Designing an antibody against a LuxR-family regulator

The target is a LuxR-family regulatory protein from Fodinibius, possibly a single domain of it: MDREQKSSNQPSEKYTQALLKLSSREGEVLKLIIEDKTTSEIANDLHLSVRTIENHRYRICKKLNLRGRGALKRWIENVKSSTS

The starting antibody Fv, numbered sequentially along each chain, is: VH: DVQLQESGPSLVKPSQTLSLTCSVTGDIDDLFRWSWIRKFPGNRLEYMGFVHDNGGTGYNPSLKSRISITRDTSKNQYYLDLNSVTTEDTATYYCANSNGDYWGQGTLVTVSA VL: DIVLTQSPATLSVTPGNSVSLSCRASQSVLFFLHWYQQKSHESPRLLIKYASVLESGIPSRFSGSGSGTDFTLSINSVETEDFGMYFCQQDYSRPFTFGGGTKLEIK

Backbone model:
């Protein structure tokens, strides 16, 4: 009897796989970006400098191998879609 | 292996301040945000708020004027103060890391004259 | 505030049968919906995070599905240790909120 093949493309799986590659701080920043917070808003929420948040955004992109203009935005958009 | 334990009084009189301590032991290097949650009689859970190790907080607006969550990272202790309590604040109080992986055992606090 | 409505309030089941528990959010929480179990005299235990991701150490008979506003926790072949309260929780939007719970009890 064949079993259904498990999919790894669901948004929650994509998100949790990303978290495995990120530090806890980077994961918190990523969550706030998904909530559509700006860099300044994230800095206020976490009581960190804007420069620190910009560095976290850079590290997120490096660790997720997101290259090119708009890659992080597209990744975020894919995660926010309500597809199954 | 992380352990959290709540401590404080089990009985508080109305209008007083409820003060609880969460003591954390174990390997917490990757844990930096700590939450307080309470469970009322009748099994209703309420997220009260959190504190980051850097001091940032977020409180449930329903408690905003009465709640304070603080920390002493040198002792790995996290504190809940809830002012001006009433009998409606009778609940079991839990501390947890904010991701929900580790919870204390909970402490029942009764507010009664 | 985002209201999470769990149904049914109580679910009676004979061990060995399968069940599904529902959680409905008043507005979208994307996949930021988590499931906890709480047995008598115990602290809550995280079962499922992000709607469908099984927490480490949780038996594979537990699974979660859904996104947006409608979520389901499924328990395949309920065992006696599974009886207790089940809560959903969202952390998409502050204040973070819990559902009212489903009591799973022996039939």

Every structure and binding outcome here is a computed prediction, with nothing measured in the laboratory.

What happens with light-chain Y50G+S52V+V53G, all in CDR-L2? This variant is far less likely to bind, by the model. In the starting design, light-chain Y50 lies against target Y15, T16 and L19, light-chain V53 touches target S12 and T16, and light-chain Y50 and S52 both hydrogen-bond to target S12. No reliable complex emerges, plausibly because two glycines remove much of the surface that covers this helix.

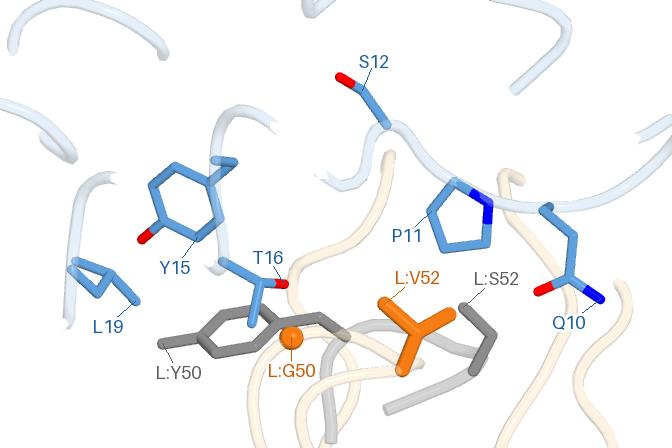
Light-chain Y50G and S52V near target S12, Y15, T16 and L19, with old side chains gray, new ones orange and target residues blue. Each close-up shows one of several predicted models, with close polar atoms joined by dashes; only those that persist from model to model count as bonds in the text.

How does heavy-chain S98I, in CDR-H3, compare with the starting design? It is predicted to be beneficial, and the variant becomes the parent, the design on which further mutations are made. The contacts do not explain why. Neither serine nor isoleucine touches the target consistently, and the variant even loses the hydrogen bond from heavy-chain H52 to target E28 and the contact of light-chain Y50 with target T16.

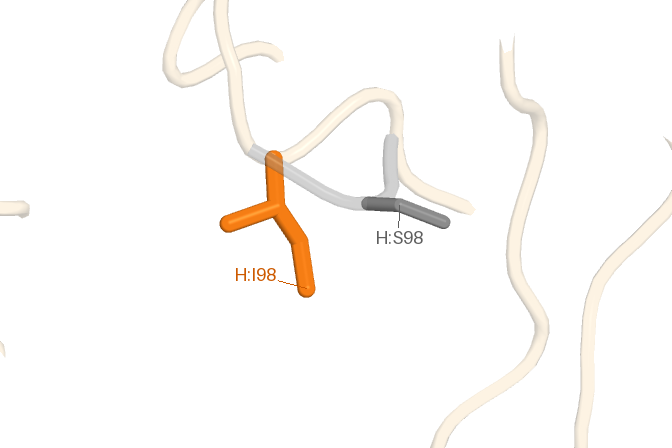
Heavy-chain S98I, with no target residue close enough to draw.

What about heavy-chain L31G+H52Q, in CDR-H1 and CDR-H2? The pair is predicted to be deleterious. Heavy-chain position 31 has no consistent target contact either way. Heavy-chain H52 grazes target E28 and L46, and glutamine grazes only the latter. So small a change explains little, though glycine might loosen its loop.

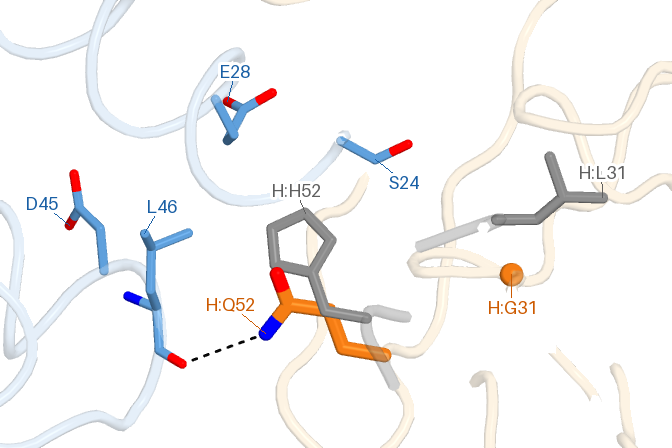
Heavy-chain H52Q and L31G near target S24, E28, D45 and L46.

Where does light-chain V53I+Y92L, in CDR-L2 and CDR-L3, lead? The variant is more likely to bind, by the model, and becomes the parent. Light-chain V53 touches target S12, whereas the longer isoleucine meets target T16 and L20. Light-chain Y92 contacts target E35 and makes a backbone hydrogen bond with target K31, while leucine settles against target K31 and I34. Both new side chains find hydrophobic partners, a plausible reason for the gain, though neither is tested alone.

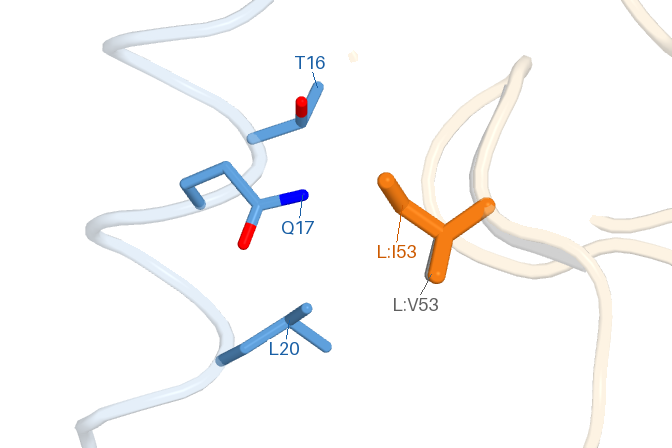
Light-chain V53I near target T16, Q17 and L20, with the old binder laid onto the new pose.

How do aromatic rings fare at the same positions, in light-chain I53Y+L92W? They are predicted to be strongly deleterious. The tyrosine keeps target L20 but loses T16, and the tryptophan keeps target I34 but loses K31. Neighboring light-chain L30 also leaves target I34 and V79. These sites seem to suit branched aliphatic side chains better than broad rings.

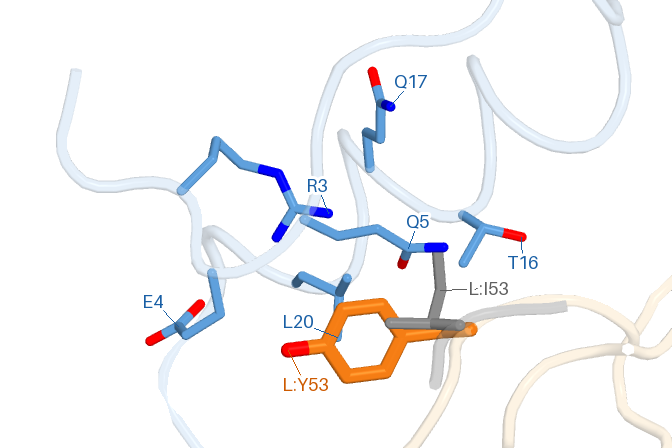
Light-chain I53Y near target T16, Q17 and L20.

What follows from heavy-chain G56S with light-chain Y50F+R94K? By the model, this variant is much less likely to bind. Heavy-chain position 56, in CDR-H2, only brushes the target before and after, and light-chain F50 keeps the tyrosine's contacts with target T16, L19 and L20. The clearest change is in CDR-L3, where light-chain R94 forms salt bridges with target E28 and D45, but lysine scarcely reaches E28. Arginine's broad charged group may span two acids better, although three simultaneous mutations leave the cause open.

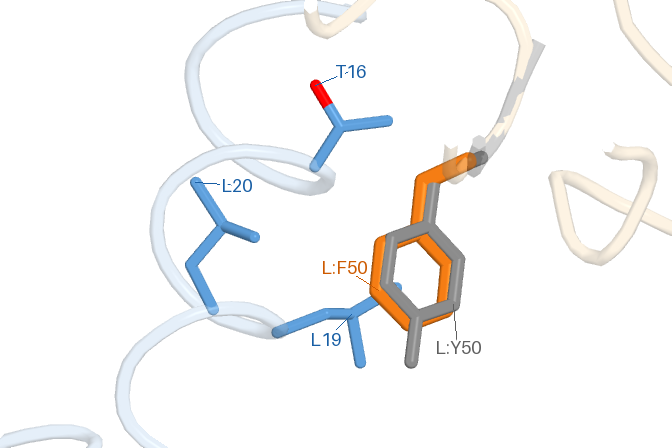
Light-chain Y50F near target T16, L19 and L20.

What is the effect of light-chain Y50K+S52A? The prediction is that it is deleterious. Lysine still lies along target T16 and L19 but gives up the tyrosine's contact with target L20, and alanine loses the serine's faint touch on target T16. A flexible, charged side chain is probably a poor cover for two leucines.

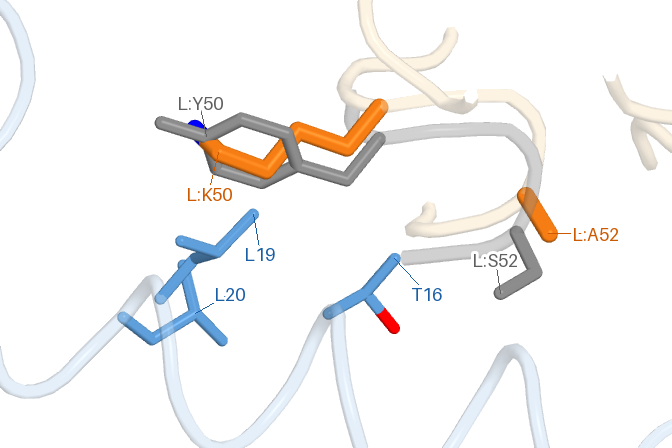
Light-chain Y50K and S52A near target T16, L19 and L20.

How does the parent respond to light-chain I53R+D91W? It becomes far less likely to bind, by the model, which finds no dependable arrangement of the complex. In the parent, light-chain I53 rests on target T16 and L20, and light-chain D91, in CDR-L3, holds target K31 through a salt bridge and a backbone hydrogen bond. The mutations put a charge at a largely hydrophobic site and remove one from a charged pair, and either could be responsible.

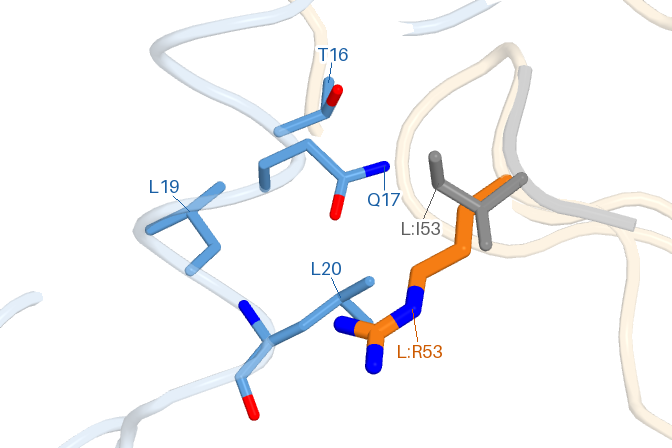
Light-chain I53R near target T16, Q17, L19 and L20, with the variant laid onto the parent's pose.

And heavy-chain R33Q+N99T, in CDR-H1 and CDR-H3? This pair is predicted to be neutral and is not carried forward. Glutamine gives up the arginine's salt bridge with target E28, and light-chain R94 loses its bridge to target D45. Meanwhile, threonine hydrogen-bonds to target S24, which the asparagine only skims. The gain and losses may offset each other.

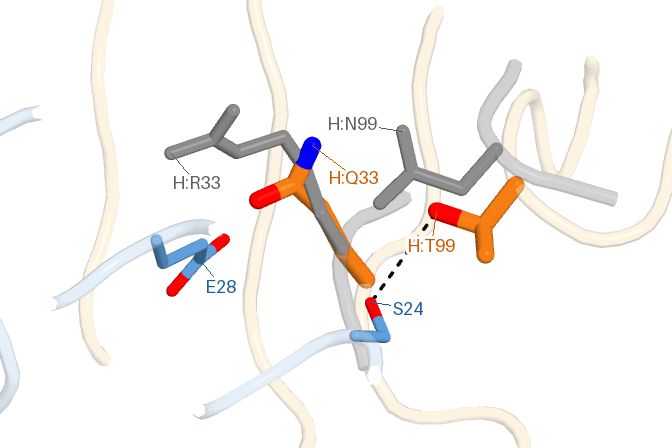
Heavy-chain R33Q and N99T near target S24 and E28.

What does one added hydroxyl do in light-chain F96Y, in CDR-L3? The variant is about as likely to bind as the parent, by the model, so the parent stays. Phenylalanine has no consistent target contact, while tyrosine hydrogen-bonds to target E28, and heavy-chain H52 gains contact with target L46. The new bond may only repay the cost of displacing water from the polar groups.

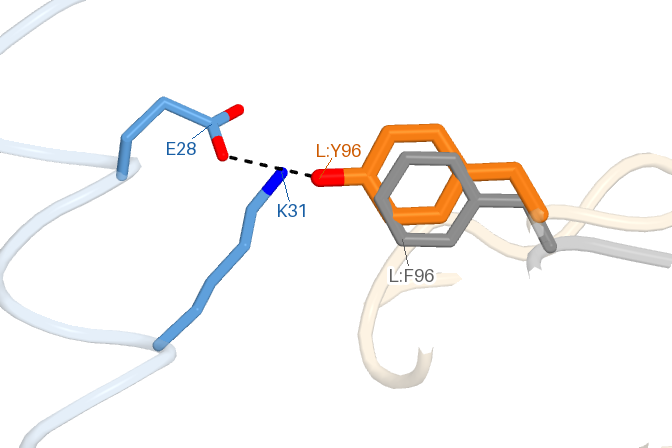
Light-chain F96Y near target E28 and K31.

What comes of light-chain L30Q+F31Y, in CDR-L1? The combination is predicted to be highly deleterious, and the complex can no longer be placed with confidence. In the parent, light-chain L30 contacts target I34, V79 and K80, and light-chain F31 nestles among target S12, Y15, T16, V79 and T83. Both mutations add polar groups, which may be costly to bury where these target helices meet.

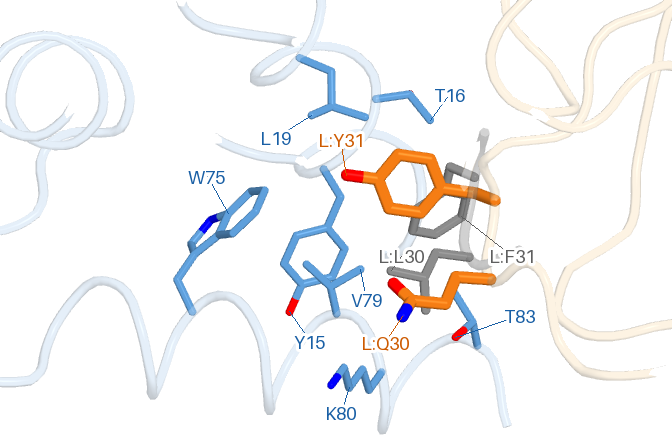
Light-chain F31Y and L30Q near target Y15, V79, K80 and T83, with the variant laid onto the parent's pose.

How about light-chain L30F+L92V, which keeps both positions hydrophobic? Binding is much less likely, by the model. The parent's two leucines share target I34, with one also reaching target V79 and K80 and the other target K31. In the variant the binder shifts, and both replacements lie against target E35 instead. New contacts from heavy-chain D30 to target S24 apparently do not compensate. Shape seems to matter here as well as hydrophobicity.

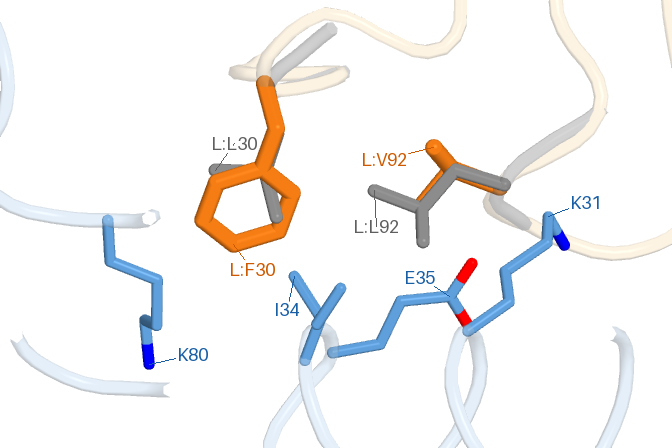
Light-chain L30F and L92V near target K31, I34, E35 and K80, with the old binder laid onto the new pose.

What does light-chain Y50K do on its own? It is predicted to be strongly deleterious. The tyrosine covers target T16, L19 and L20, and with lysine no trustworthy complex is obtained. This isolates the position and supports a preference for the ring, though the contacts do not explain why the loss is milder alongside light-chain S52A.

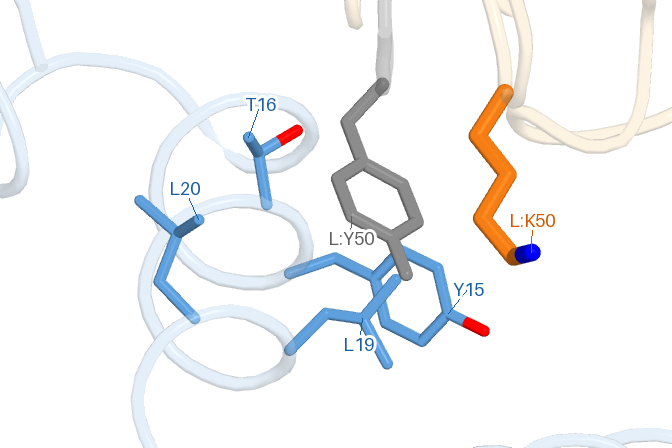
Light-chain Y50K near target Y15, T16, L19 and L20.

What results when heavy-chain F32D+H52F accompanies light-chain F96Y? The variant is more likely to bind, by the model, and takes over as the parent. In CDR-H1, heavy-chain F32 simply leans on target S24 and R25, whereas aspartate hydrogen-bonds to the serine and forms a salt bridge with the arginine. Heavy-chain H52 hardly touches target L46, but phenylalanine fits against target R25, E28, L46 and L48. Light-chain Y96 again hydrogen-bonds to target E28, while heavy-chain N54 loses its bonds to the backbone of target L46 and H47. Since light-chain F96Y alone is predicted to be neutral, the gain probably needs at least one heavy-chain mutation, through charge pairing or fuller hydrophobic packing.

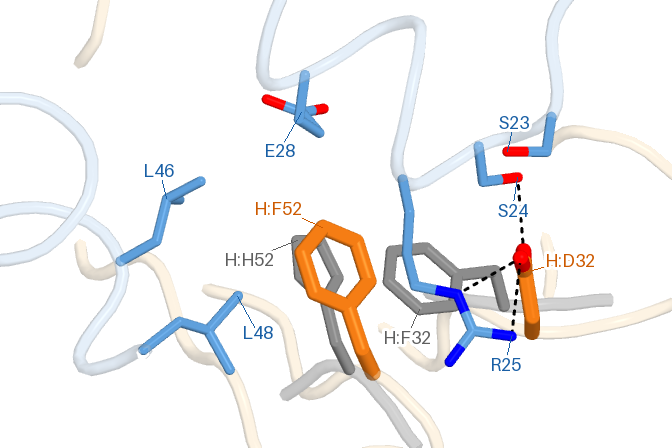
Heavy-chain F32D and H52F near target S24, R25, E28, L46 and L48, with the old binder laid onto the new pose.

How does light-chain Y50R fare in this parent? It is predicted to be deleterious. Arginine keeps the tyrosine's contacts with target T16, L19 and L20 and adds a hydrogen bond to the T16 backbone. However, light-chain K49 loses target L20, and light-chain L30 loses target I34. As with lysine, a charge seems unwelcome beside the target's leucines, even when the side chain reaches them.

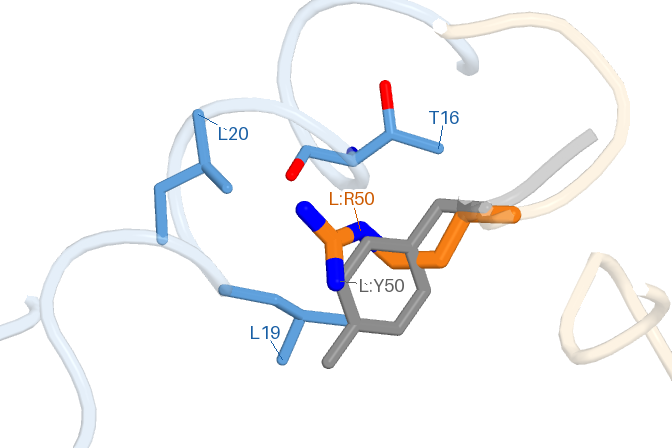
Light-chain Y50R near target T16, L19 and L20.

What happens when heavy-chain G56L is paired with light-chain I53F? By the model, the variant is less likely to bind. Leucine contacts target L46 more firmly than glycine does, but neighboring heavy-chain T57 loses its backbone hydrogen bond with that residue, and heavy-chain F50 loses contact with it too. Light-chain F53 keeps target L20 and loses T16, just as tyrosine does there. Extra bulk at either site may disturb the fit.

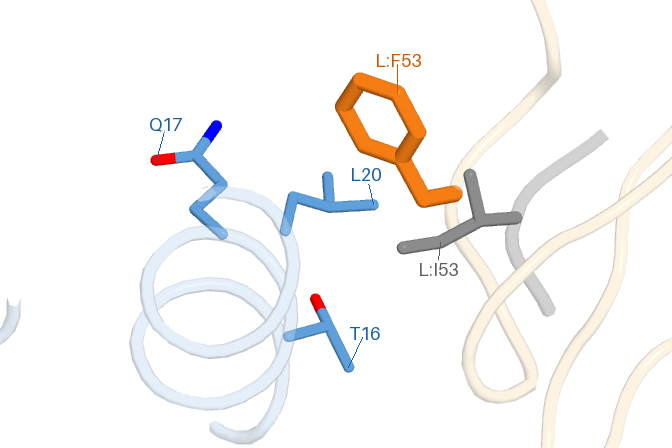
Light-chain I53F near target T16, Q17 and L20.

What about heavy-chain F52Y with light-chain F31L? These mutations are predicted to be deleterious together. Of the phenylalanine's partners, heavy-chain Y52 retains only target R25, losing E28, L46 and L48, perhaps because its hydroxyl fits poorly near the leucines. Light-chain L31 keeps target S12, Y15, T16 and T83 but no longer reaches V79. Either loss could account for the outcome.

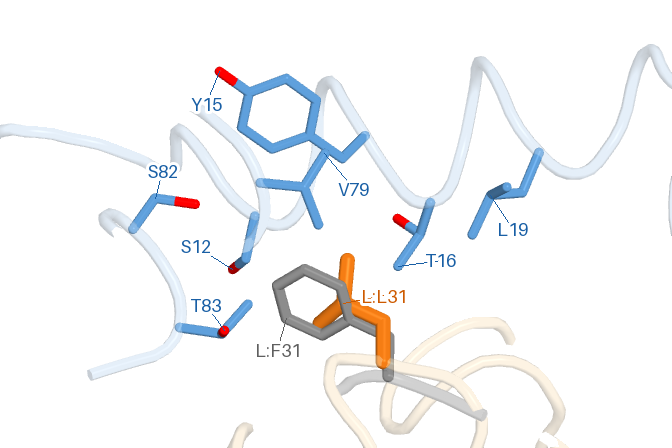
Light-chain F31L near target S12, Y15, T16, V79 and T83.

Where does light-chain F32D+K49Y+Y96R leave the design? It is less likely to bind, by the model. In CDR-L1, light-chain F32 lies against target L19, K31 and I34. Aspartate gains a salt bridge with target K31 and a hydrogen bond to target Y15, but abandons both hydrophobic partners. Framework light-chain position 49 contacts target L20 either way. Light-chain R96 replaces the tyrosine's hydrogen bond to target E28 with a salt bridge, but sits near the like charge of target K31. Lost packing and repulsion may outweigh the new charge pairs.

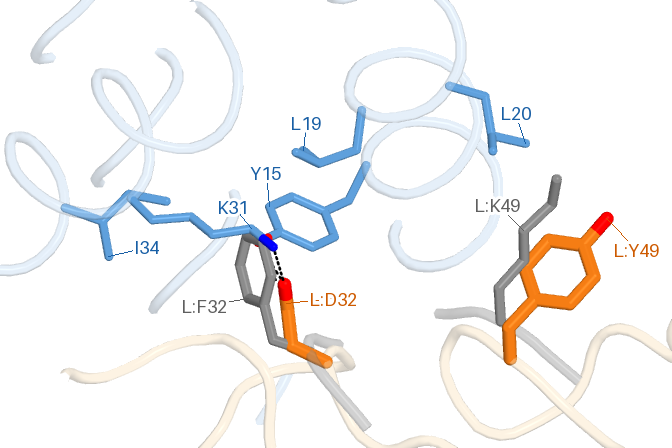
Light-chain F32D and K49Y near target Y15, L19, L20, K31 and I34.

The best design overall carries heavy-chain F32D+H52F+S98I and light-chain V53I+Y92L+F96Y. By the model, it has a confidently placed interface and is far more likely to bind than the starting design. Its sequence is: VH: DVQLQESGPSLVKPSQTLSLTCSVTGDIDDLDRWSWIRKFPGNRLEYMGFVFDNGGTGYNPSLKSRISITRDTSKNQYYLDLNSVTTEDTATYYCANINGDYWGQGTLVTVSA VL: DIVLTQSPATLSVTPGNSVSLSCRASQSVLFFLHWYQQKSHESPRLLIKYASILESGIPSRFSGSGSGTDFTLSINSVETEDFGMYFCQQDLSRPYTFGGGTKLEIK

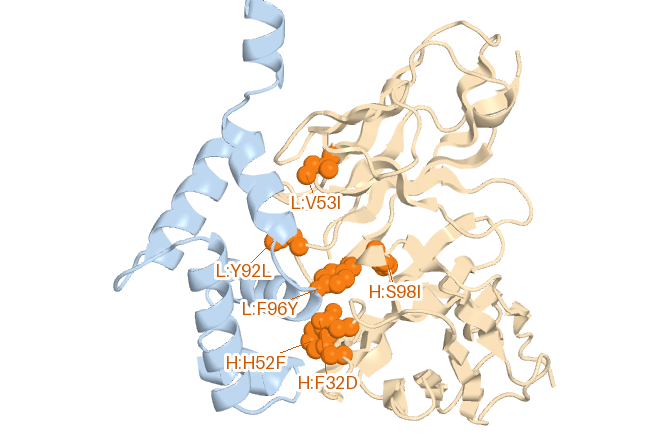
The whole final complex, with the target pale blue, the binder pale orange and side chains that differ from the start as orange spheres.

For this target, the predictions favor closely fitted, uncharged side chains over the hydrophobic faces of its helices. Light-chain Y50 and I53 cover the patch around target T16, L19 and L20. Light-chain L30, F31, F32 and L92 cover the adjoining surface around target Y15, I34 and V79. On the heavy chain, F52 suits target L46 and L48, while T57 pairs with the backbone of that loop.

The predictions also favor complementary partners for the target's charges: heavy-chain D32 for target R25, light-chain D91 for target K31, and light-chain R94 for target D45. Heavy-chain R33 and light-chain Y96 meet target E28, though neither appears decisive alone. Heavy-chain I98 is favored for reasons the contacts do not reveal.

The clearest thing to avoid is a positive charge at light-chain position 50. With less certainty, because these mutations come in combinations, the predictions also disfavor rings at light-chain positions 53 and 92, polar groups at light-chain positions 30 to 32, and tyrosine at heavy-chain position 52. An added hydrogen bond or salt bridge is no guarantee of better predicted binding, especially when hydrophobic packing is lost along the way.